# Engineering an antibody Fv against a Nitrosomonas toxin

Target, a toxin from Nitrosomonas: MPRFIVAPRAREDIKKIGRYTRKKWGGKQSDKYLRGLEQRFQWLTDNPRIGSNRDEIKEGYHSFLYEKHTVFYTVTTNGDVNIIGIVGPGQSLNKYFN

Starting Fv, with heavy chain (HC) and light chain (LC) each numbered sequentially: VH: EVQLVQSGAEVKKPGASVKVSCKASGYTDDLPKTYWVRQAPGQGLEWIGEIITDENKTNFNEKFKSRATLTVDTSTSTAYLELSSLRSEDTAVYYCARGPGGRYWGQGTLVTVSS VL: DIQMTQSPSSLSASVGDRVTITCKASQNIYSFLAWFQQKPGKAPKGLIRSASTLLSGVPSRFSGSGSGTDFTLTISSLQPEDFATYYCQQRYDYPLTFGQGTKVEIK

All structures and binding outcomes here are computed predictions, not laboratory measurements.

## Trial 1: HC L31I/G99R

HC L31 in CDR-H1 and HC G99 in CDR-H3 both graze W43 on a target helix. With the two swaps, the Fv is much less likely to bind, by the model.

No reliable pose emerges, so there are no new contacts to interpret. Arginine may crowd a space that suits glycine, but either swap could be responsible. The starting Fv remains the working design.

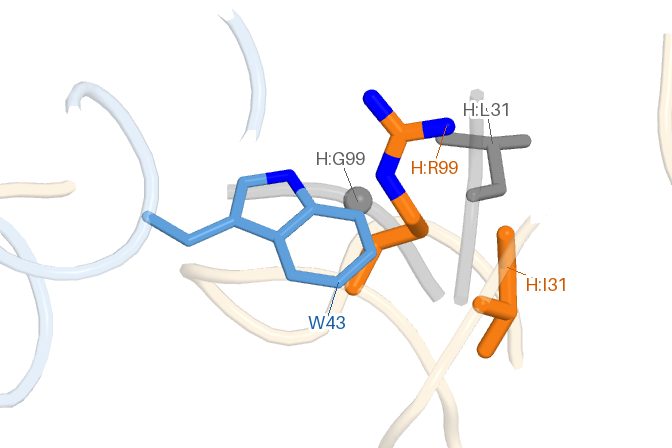
HC L31I/G99R near target W43, with old side chains in gray, new ones in orange and target residues in blue. In every panel, a dashed line is a polar contact in that particular model; a bond that most other predictions lack is treated as absent in the text.

## Trial 2: HC G99S and LC Y94F

HC G99 lies at the edge of target W43, while LC Y94 in CDR-L3 hydrogen-bonds to target N47 and rests against R49. Predicted binding is far weaker, and both swaps are dropped.

Again the complex cannot be placed with confidence. Phenylalanine lacks tyrosine's hydrogen-bonding hydroxyl, although its effect cannot be separated from the serine's.

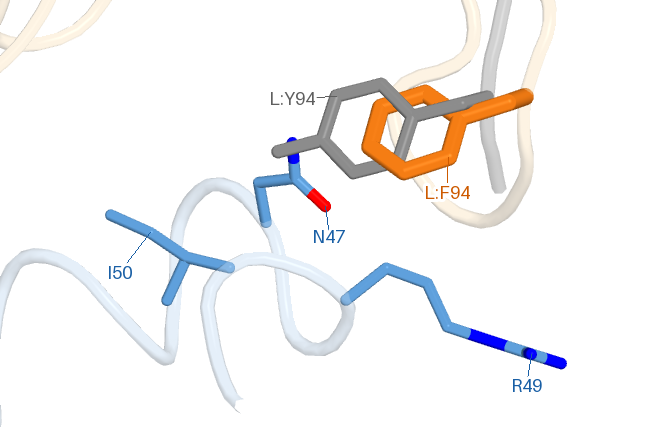
LC Y94F with target N47, R49 and I50.

## Trial 3: HC G99N

This time the glycine beside target W43 changes alone. The swap is predicted to be strongly deleterious and is discarded.

No dependable pose results. Because the glycine makes so little contact, its value probably lies in its small size or in the backbone angles it allows CDR-H3.

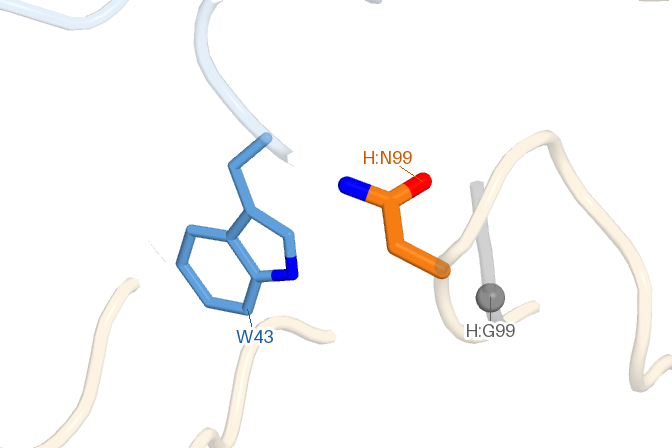
HC G99N beside target W43.

## Trial 4: HC P100I

The next residue in CDR-H3, HC P100, packs against target W43. Isoleucine here is computed to be favorable and enters the working design.

It keeps the W43 contact and also reaches target Q42 and D46. A branched hydrophobic side chain seems to cover this helix face better than proline's compact ring, outweighing a lost hydrogen bond between HC D30 and target Q39.

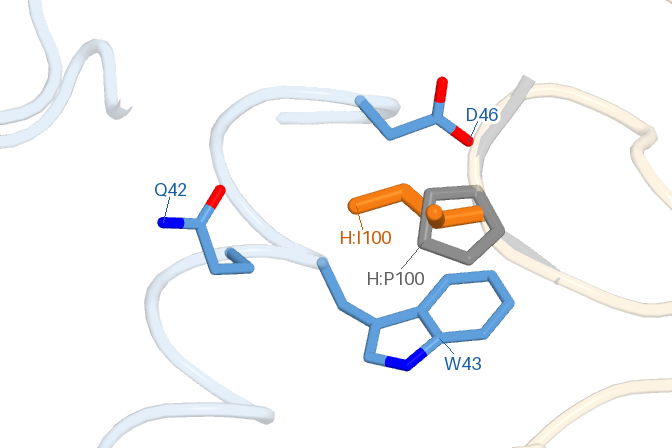
HC P100I with target Q42, W43 and D46.

## Trial 5: HC P32F and LC F32Y

HC P32 in CDR-H1 touches target W43, and LC F32 in CDR-L1 lies against target T45, P48 and V75. Predicted binding is stronger, so both swaps are carried forward.

HC F32 spans target R40, W43 and I50, a surface well suited to an aromatic ring. LC Y32 packs against target P2, T45, D46 and P48 and hydrogen-bonds to the G79 backbone, though LC Y30 loses touch with target T77. Broader packing and the added bond may both help, but this trial cannot divide the credit.

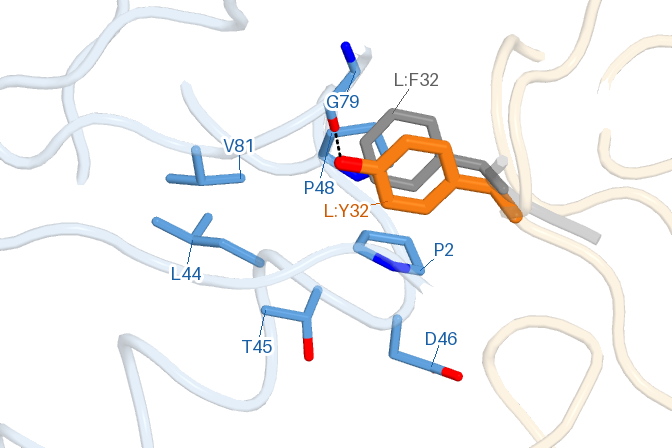
LC F32Y among target P2, T45, D46, P48 and G79.

## Trial 6: HC I100L

HC I100, which covers target Q42, W43 and D46, gives way to its isomer. The swap is predicted to be neutral, and the working design keeps isoleucine.

Leucine touches the same residues, suggesting that hydrophobic bulk matters more here than where the side chain branches.

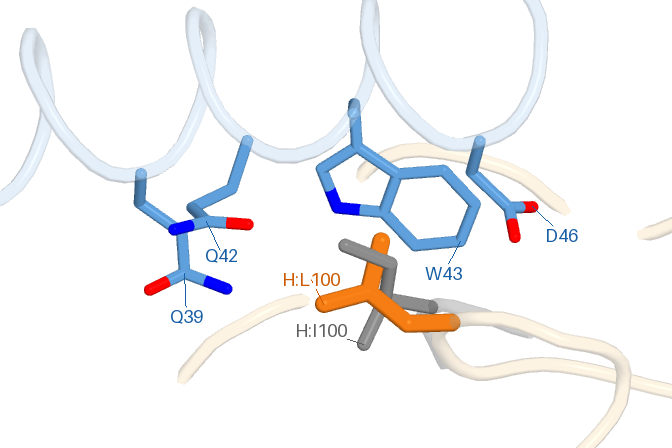
HC I100L with target Q39, Q42, W43 and D46.

## Trial 7: HC G101D and LC S50T

The backbone of HC G101 in CDR-H3 hydrogen-bonds to target D46. LC S50 in CDR-L2 touches target P2 and bonds to the T45 backbone. The variant is less likely to bind, by the model, and is set aside.

Both hydrogen bonds disappear, along with one from LC R49 to target T45. HC D101 only brushes target D46, which may repel it, while LC T50 retains just the P2 contact. Either swap could disturb this polar cluster.

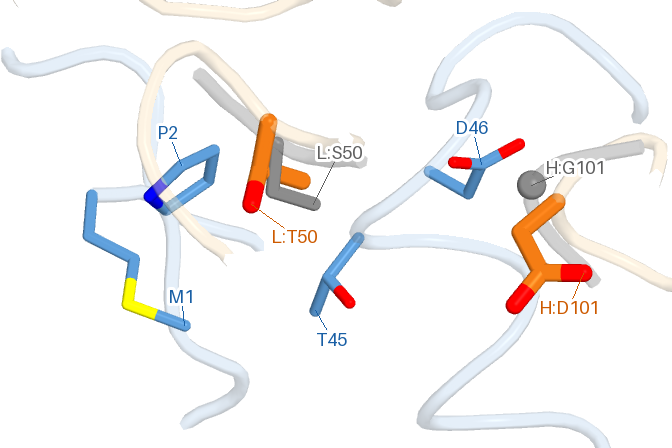
HC G101D and LC S50T with target M1, P2, T45 and D46.

## Trial 8: LC Y32H

LC Y32 sits against target P2, T45, D46 and P48 and bonds to the G79 backbone. With histidine, predicted binding is much weaker, so tyrosine stays.

Histidine hydrogen-bonds to the backbones of target T45 and G79 and still touches P2 and P48, but no longer packs against T45 or D46. The site appears to need a larger, less polar ring, and extra hydrogen bonding does not compensate.

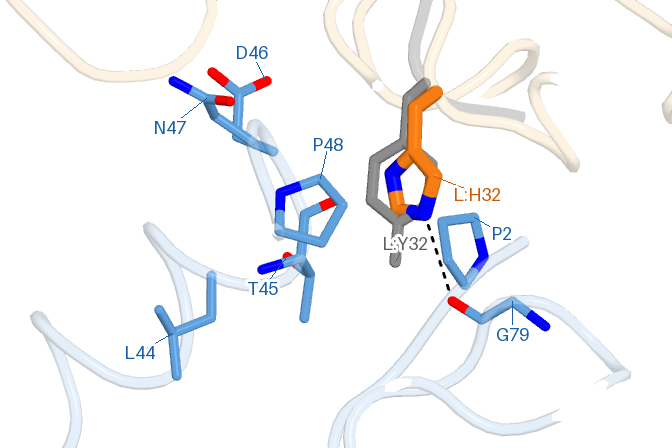
LC Y32H among target P2, T45, D46, P48 and G79.

## Trial 9: LC R49Y/L96K

The framework residue LC R49 hydrogen-bonds to target T45, and LC L96 in CDR-L3 skims target N47. The pair is computed to be unfavorable and is not kept.

LC Y49 trades the T45 bond for packing on target D46. LC K96 gains a bond to target N47, while LC Y94 slips off target I50. Removing a positive charge near D46, or partly burying a lysine, could cost more than the new contacts return.

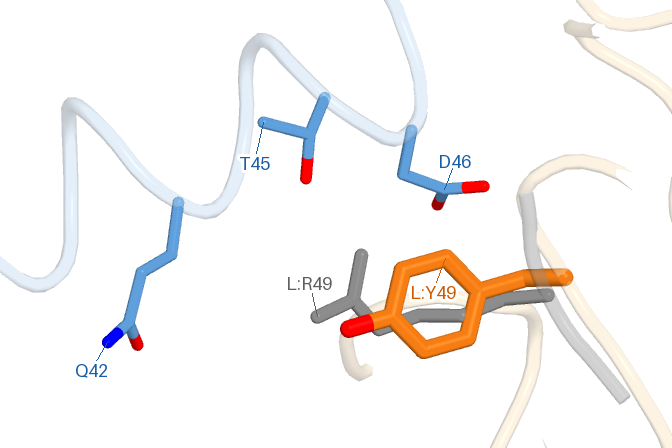
LC R49Y with target Q42, T45 and D46.

## Trial 10: LC Y94W

In the working design, LC Y94 bonds to target N47 and packs against R49 and I50. Tryptophan is predicted to be deleterious, and the tyrosine is retained.

The larger ring holds only target R49, and HC K33 also loses contact with target I50. Tyrosine's shape and hydroxyl seem matched to this loop, consistent with the result for the pair containing LC Y94F.

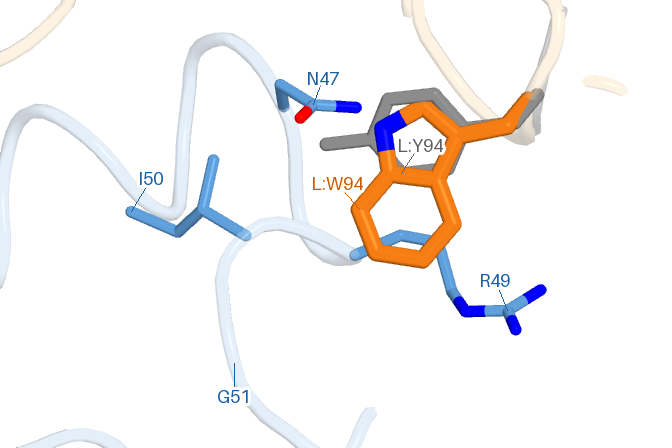
LC Y94W with target N47, R49, I50 and G51.

## Trial 11: HC T34V/K57R

HC T34 in CDR-H1 has no persistent target contact, whereas HC K57 in CDR-H2 hydrogen-bonds to the backbones of target I50 and G51. By the model, the new Fv is more likely to bind, and it becomes the working design.

HC R57 keeps the I50 bond, lies along target G51 and S52, and bonds to S52. Its broad guanidinium group plausibly suits this loop. HC V34 makes no lasting contact but could influence CDR-H1, where D30 now packs on target Q39 and F32 reaches target F64. Neither swap is tested alone.

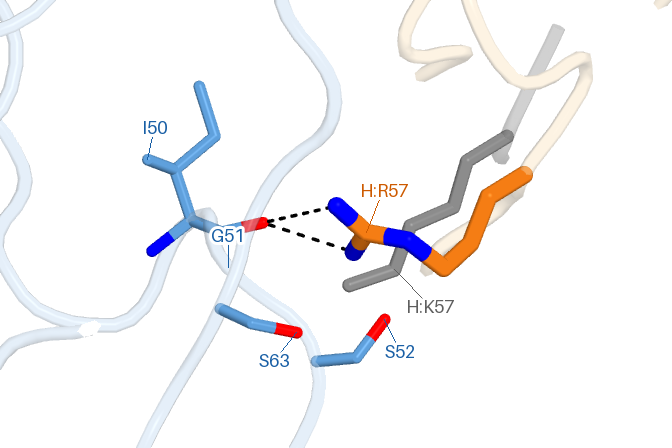
HC K57R with target I50, G51, S52 and S63.

## Trial 12: HC G99E and LC S50R

HC G99 grazes target W43, and LC S50 contacts target P2 and bonds to the T45 backbone. Predicted binding weakens, leaving the working design unchanged.

HC E99 finds no stable partner. LC R50 packs on target P2 and T45 but, like threonine earlier, loses the backbone bond. Hydrogen bonds from HC K33 and LC R91 to target N47 also vanish, suggesting that added bulk at one or both sites unsettles the neighbors.

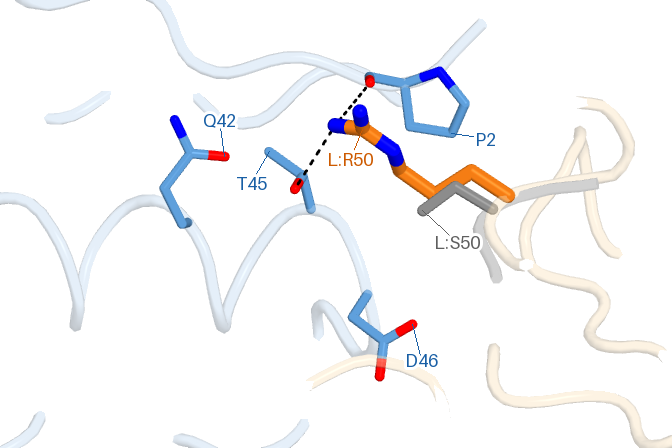
LC S50R with target P2, Q42, T45 and D46.

## Trial 13: LC D93H/Y94S

In CDR-L3, LC D93 packs against target R49 and forms a salt bridge with it, while LC Y94 engages target N47, R49 and I50. These swaps are computed to be unfavorable and are left behind.

Histidine offers R49 a hydrogen bond in place of the charge pairing, and serine makes no sustained contact. Both losses probably loosen the hold on this target loop.

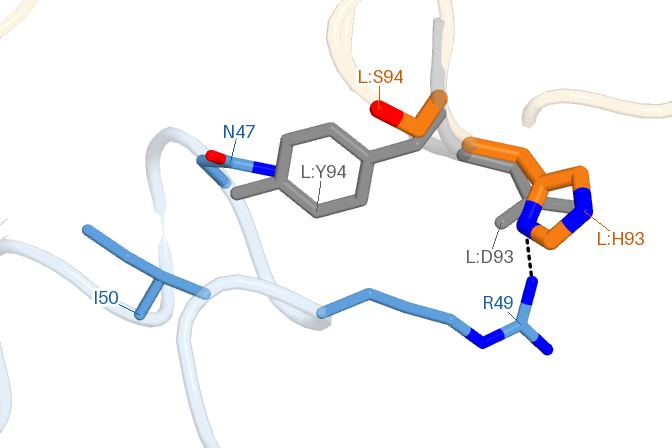
LC D93H/Y94S with target N47, R49 and I50.

## Trial 14: HC D30L/G99V

HC D30 in CDR-H1 packs on target Q39 and uses its backbone to hydrogen-bond to W43, the residue HC G99 grazes. The model rates this variant less likely to bind, so neither swap is adopted.

HC L30 loses those contacts, and HC V99 barely reaches target W43 and D46. The backbone bond from HC G101 to D46 also breaks. Valine may distort CDR-H3, in keeping with the other replacements of this glycine, though the leucine may contribute.

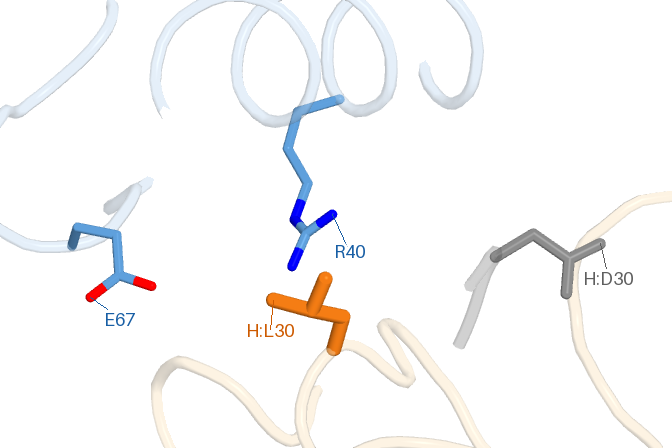
HC D30L with target R40 and E67, with the old binder overlaid on the new pose.

## Trial 15: LC D93E/Y94S

LC D93, salt-bridged to target R49, now becomes another acid, while LC Y94, which contacts target N47, R49 and I50, again becomes serine. Predicted binding is weaker, and the working design stands.

Glutamate preserves the salt bridge but not the packing, and serine again lacks a steady partner. Keeping the charge is not enough, which points toward the missing tyrosine without isolating it.

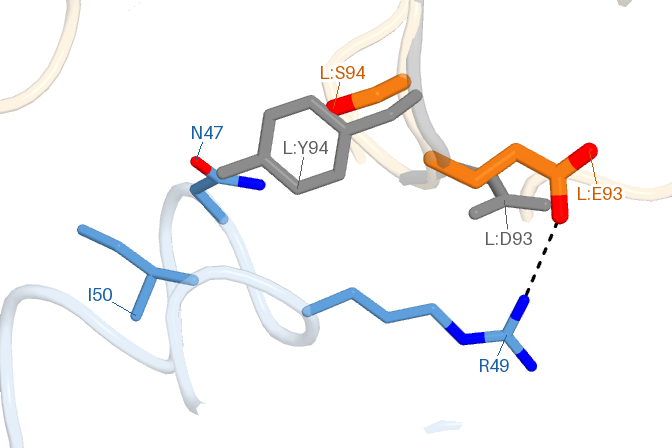
LC D93E/Y94S with target N47, R49 and I50.

## Trial 16: HC D29E and LC T53P

HC D29 in CDR-H1 only brushes target Q39, as LC T53 in CDR-L2 does target M1. Together the swaps are predicted to be neutral and are not carried forward.

LC P53 packs against M1, while HC E29 has no consistent contact and HC D30 leaves Q39. These peripheral changes may cancel or simply matter little.

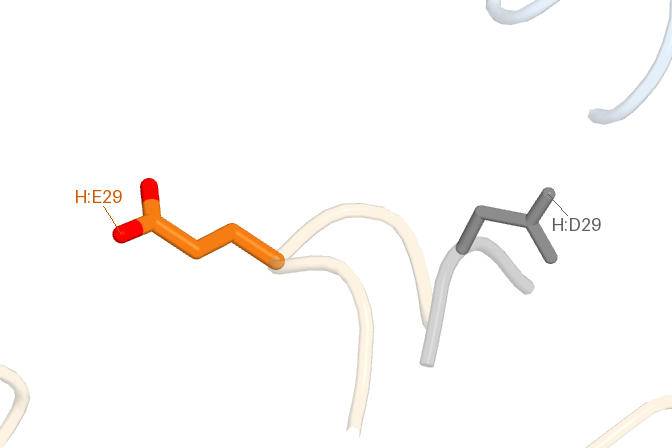
HC D29E with the old binder overlaid on the new pose and no target residue close enough to draw.

## The resulting design

The best design is that of trial 11, carrying HC P32F/T34V/K57R/P100I and LC F32Y. It is much more likely to bind than the starting Fv, by the model, and its interface is predicted with confidence.

Final sequence: VH: EVQLVQSGAEVKKPGASVKVSCKASGYTDDLFKVYWVRQAPGQGLEWIGEIITDENRTNFNEKFKSRATLTVDTSTSTAYLELSSLRSEDTAVYYCARGIGGRYWGQGTLVTVSS VL: DIQMTQSPSSLSASVGDRVTITCKASQNIYSYLAWFQQKPGKAPKGLIRSASTLLSGVPSRFSGSGSGTDFTLTISSLQPEDFATYYCQQRYDYPLTFGQGTKVEIK

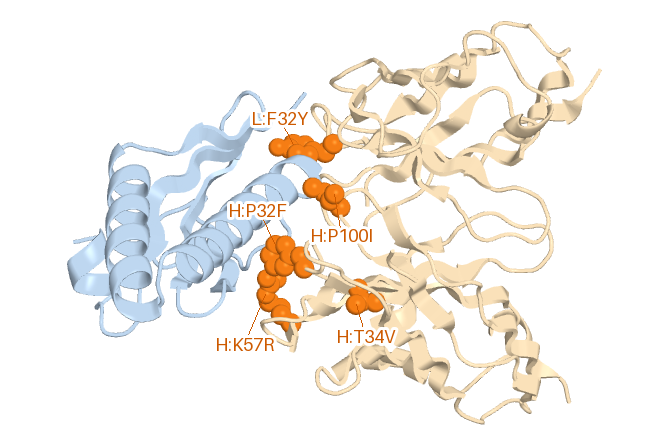
The final complex, with the target in pale blue, the binder in pale orange and side chains that differ from the start as orange spheres.

## What the predictions favor

The modelled interface centers on the target helix from Q39 to D46 and the loop that follows it. Around target W43 and I50, the predictions favor hydrophobic cover: isoleucine or leucine at HC 100 and phenylalanine at HC 32, supported by HC K33 and I52. Near target P2, P48 and G79, they favor tyrosine at LC 32, which combines broad packing with a bond to the target backbone. LC 94 likewise favors tyrosine, against target N47, R49 and I50.

Opposite charges meet where HC D54 pairs with target R40, LC R91 with target D46, and LC D93 with target R49. Hydrogen bonds run from HC R57 to target I50 and S52, and from LC R49 and S50 to target T45. Several of these preferences rest on paired swaps or untested contacts and are less certain.

The predictions argue for keeping glycine at HC 99 and, more tentatively, glycine at HC 101 and serine at LC 50. The changes to avoid are enlarging these small residues, placing an acid beside target D46, and giving up an aromatic ring's packing to gain a hydrogen bond.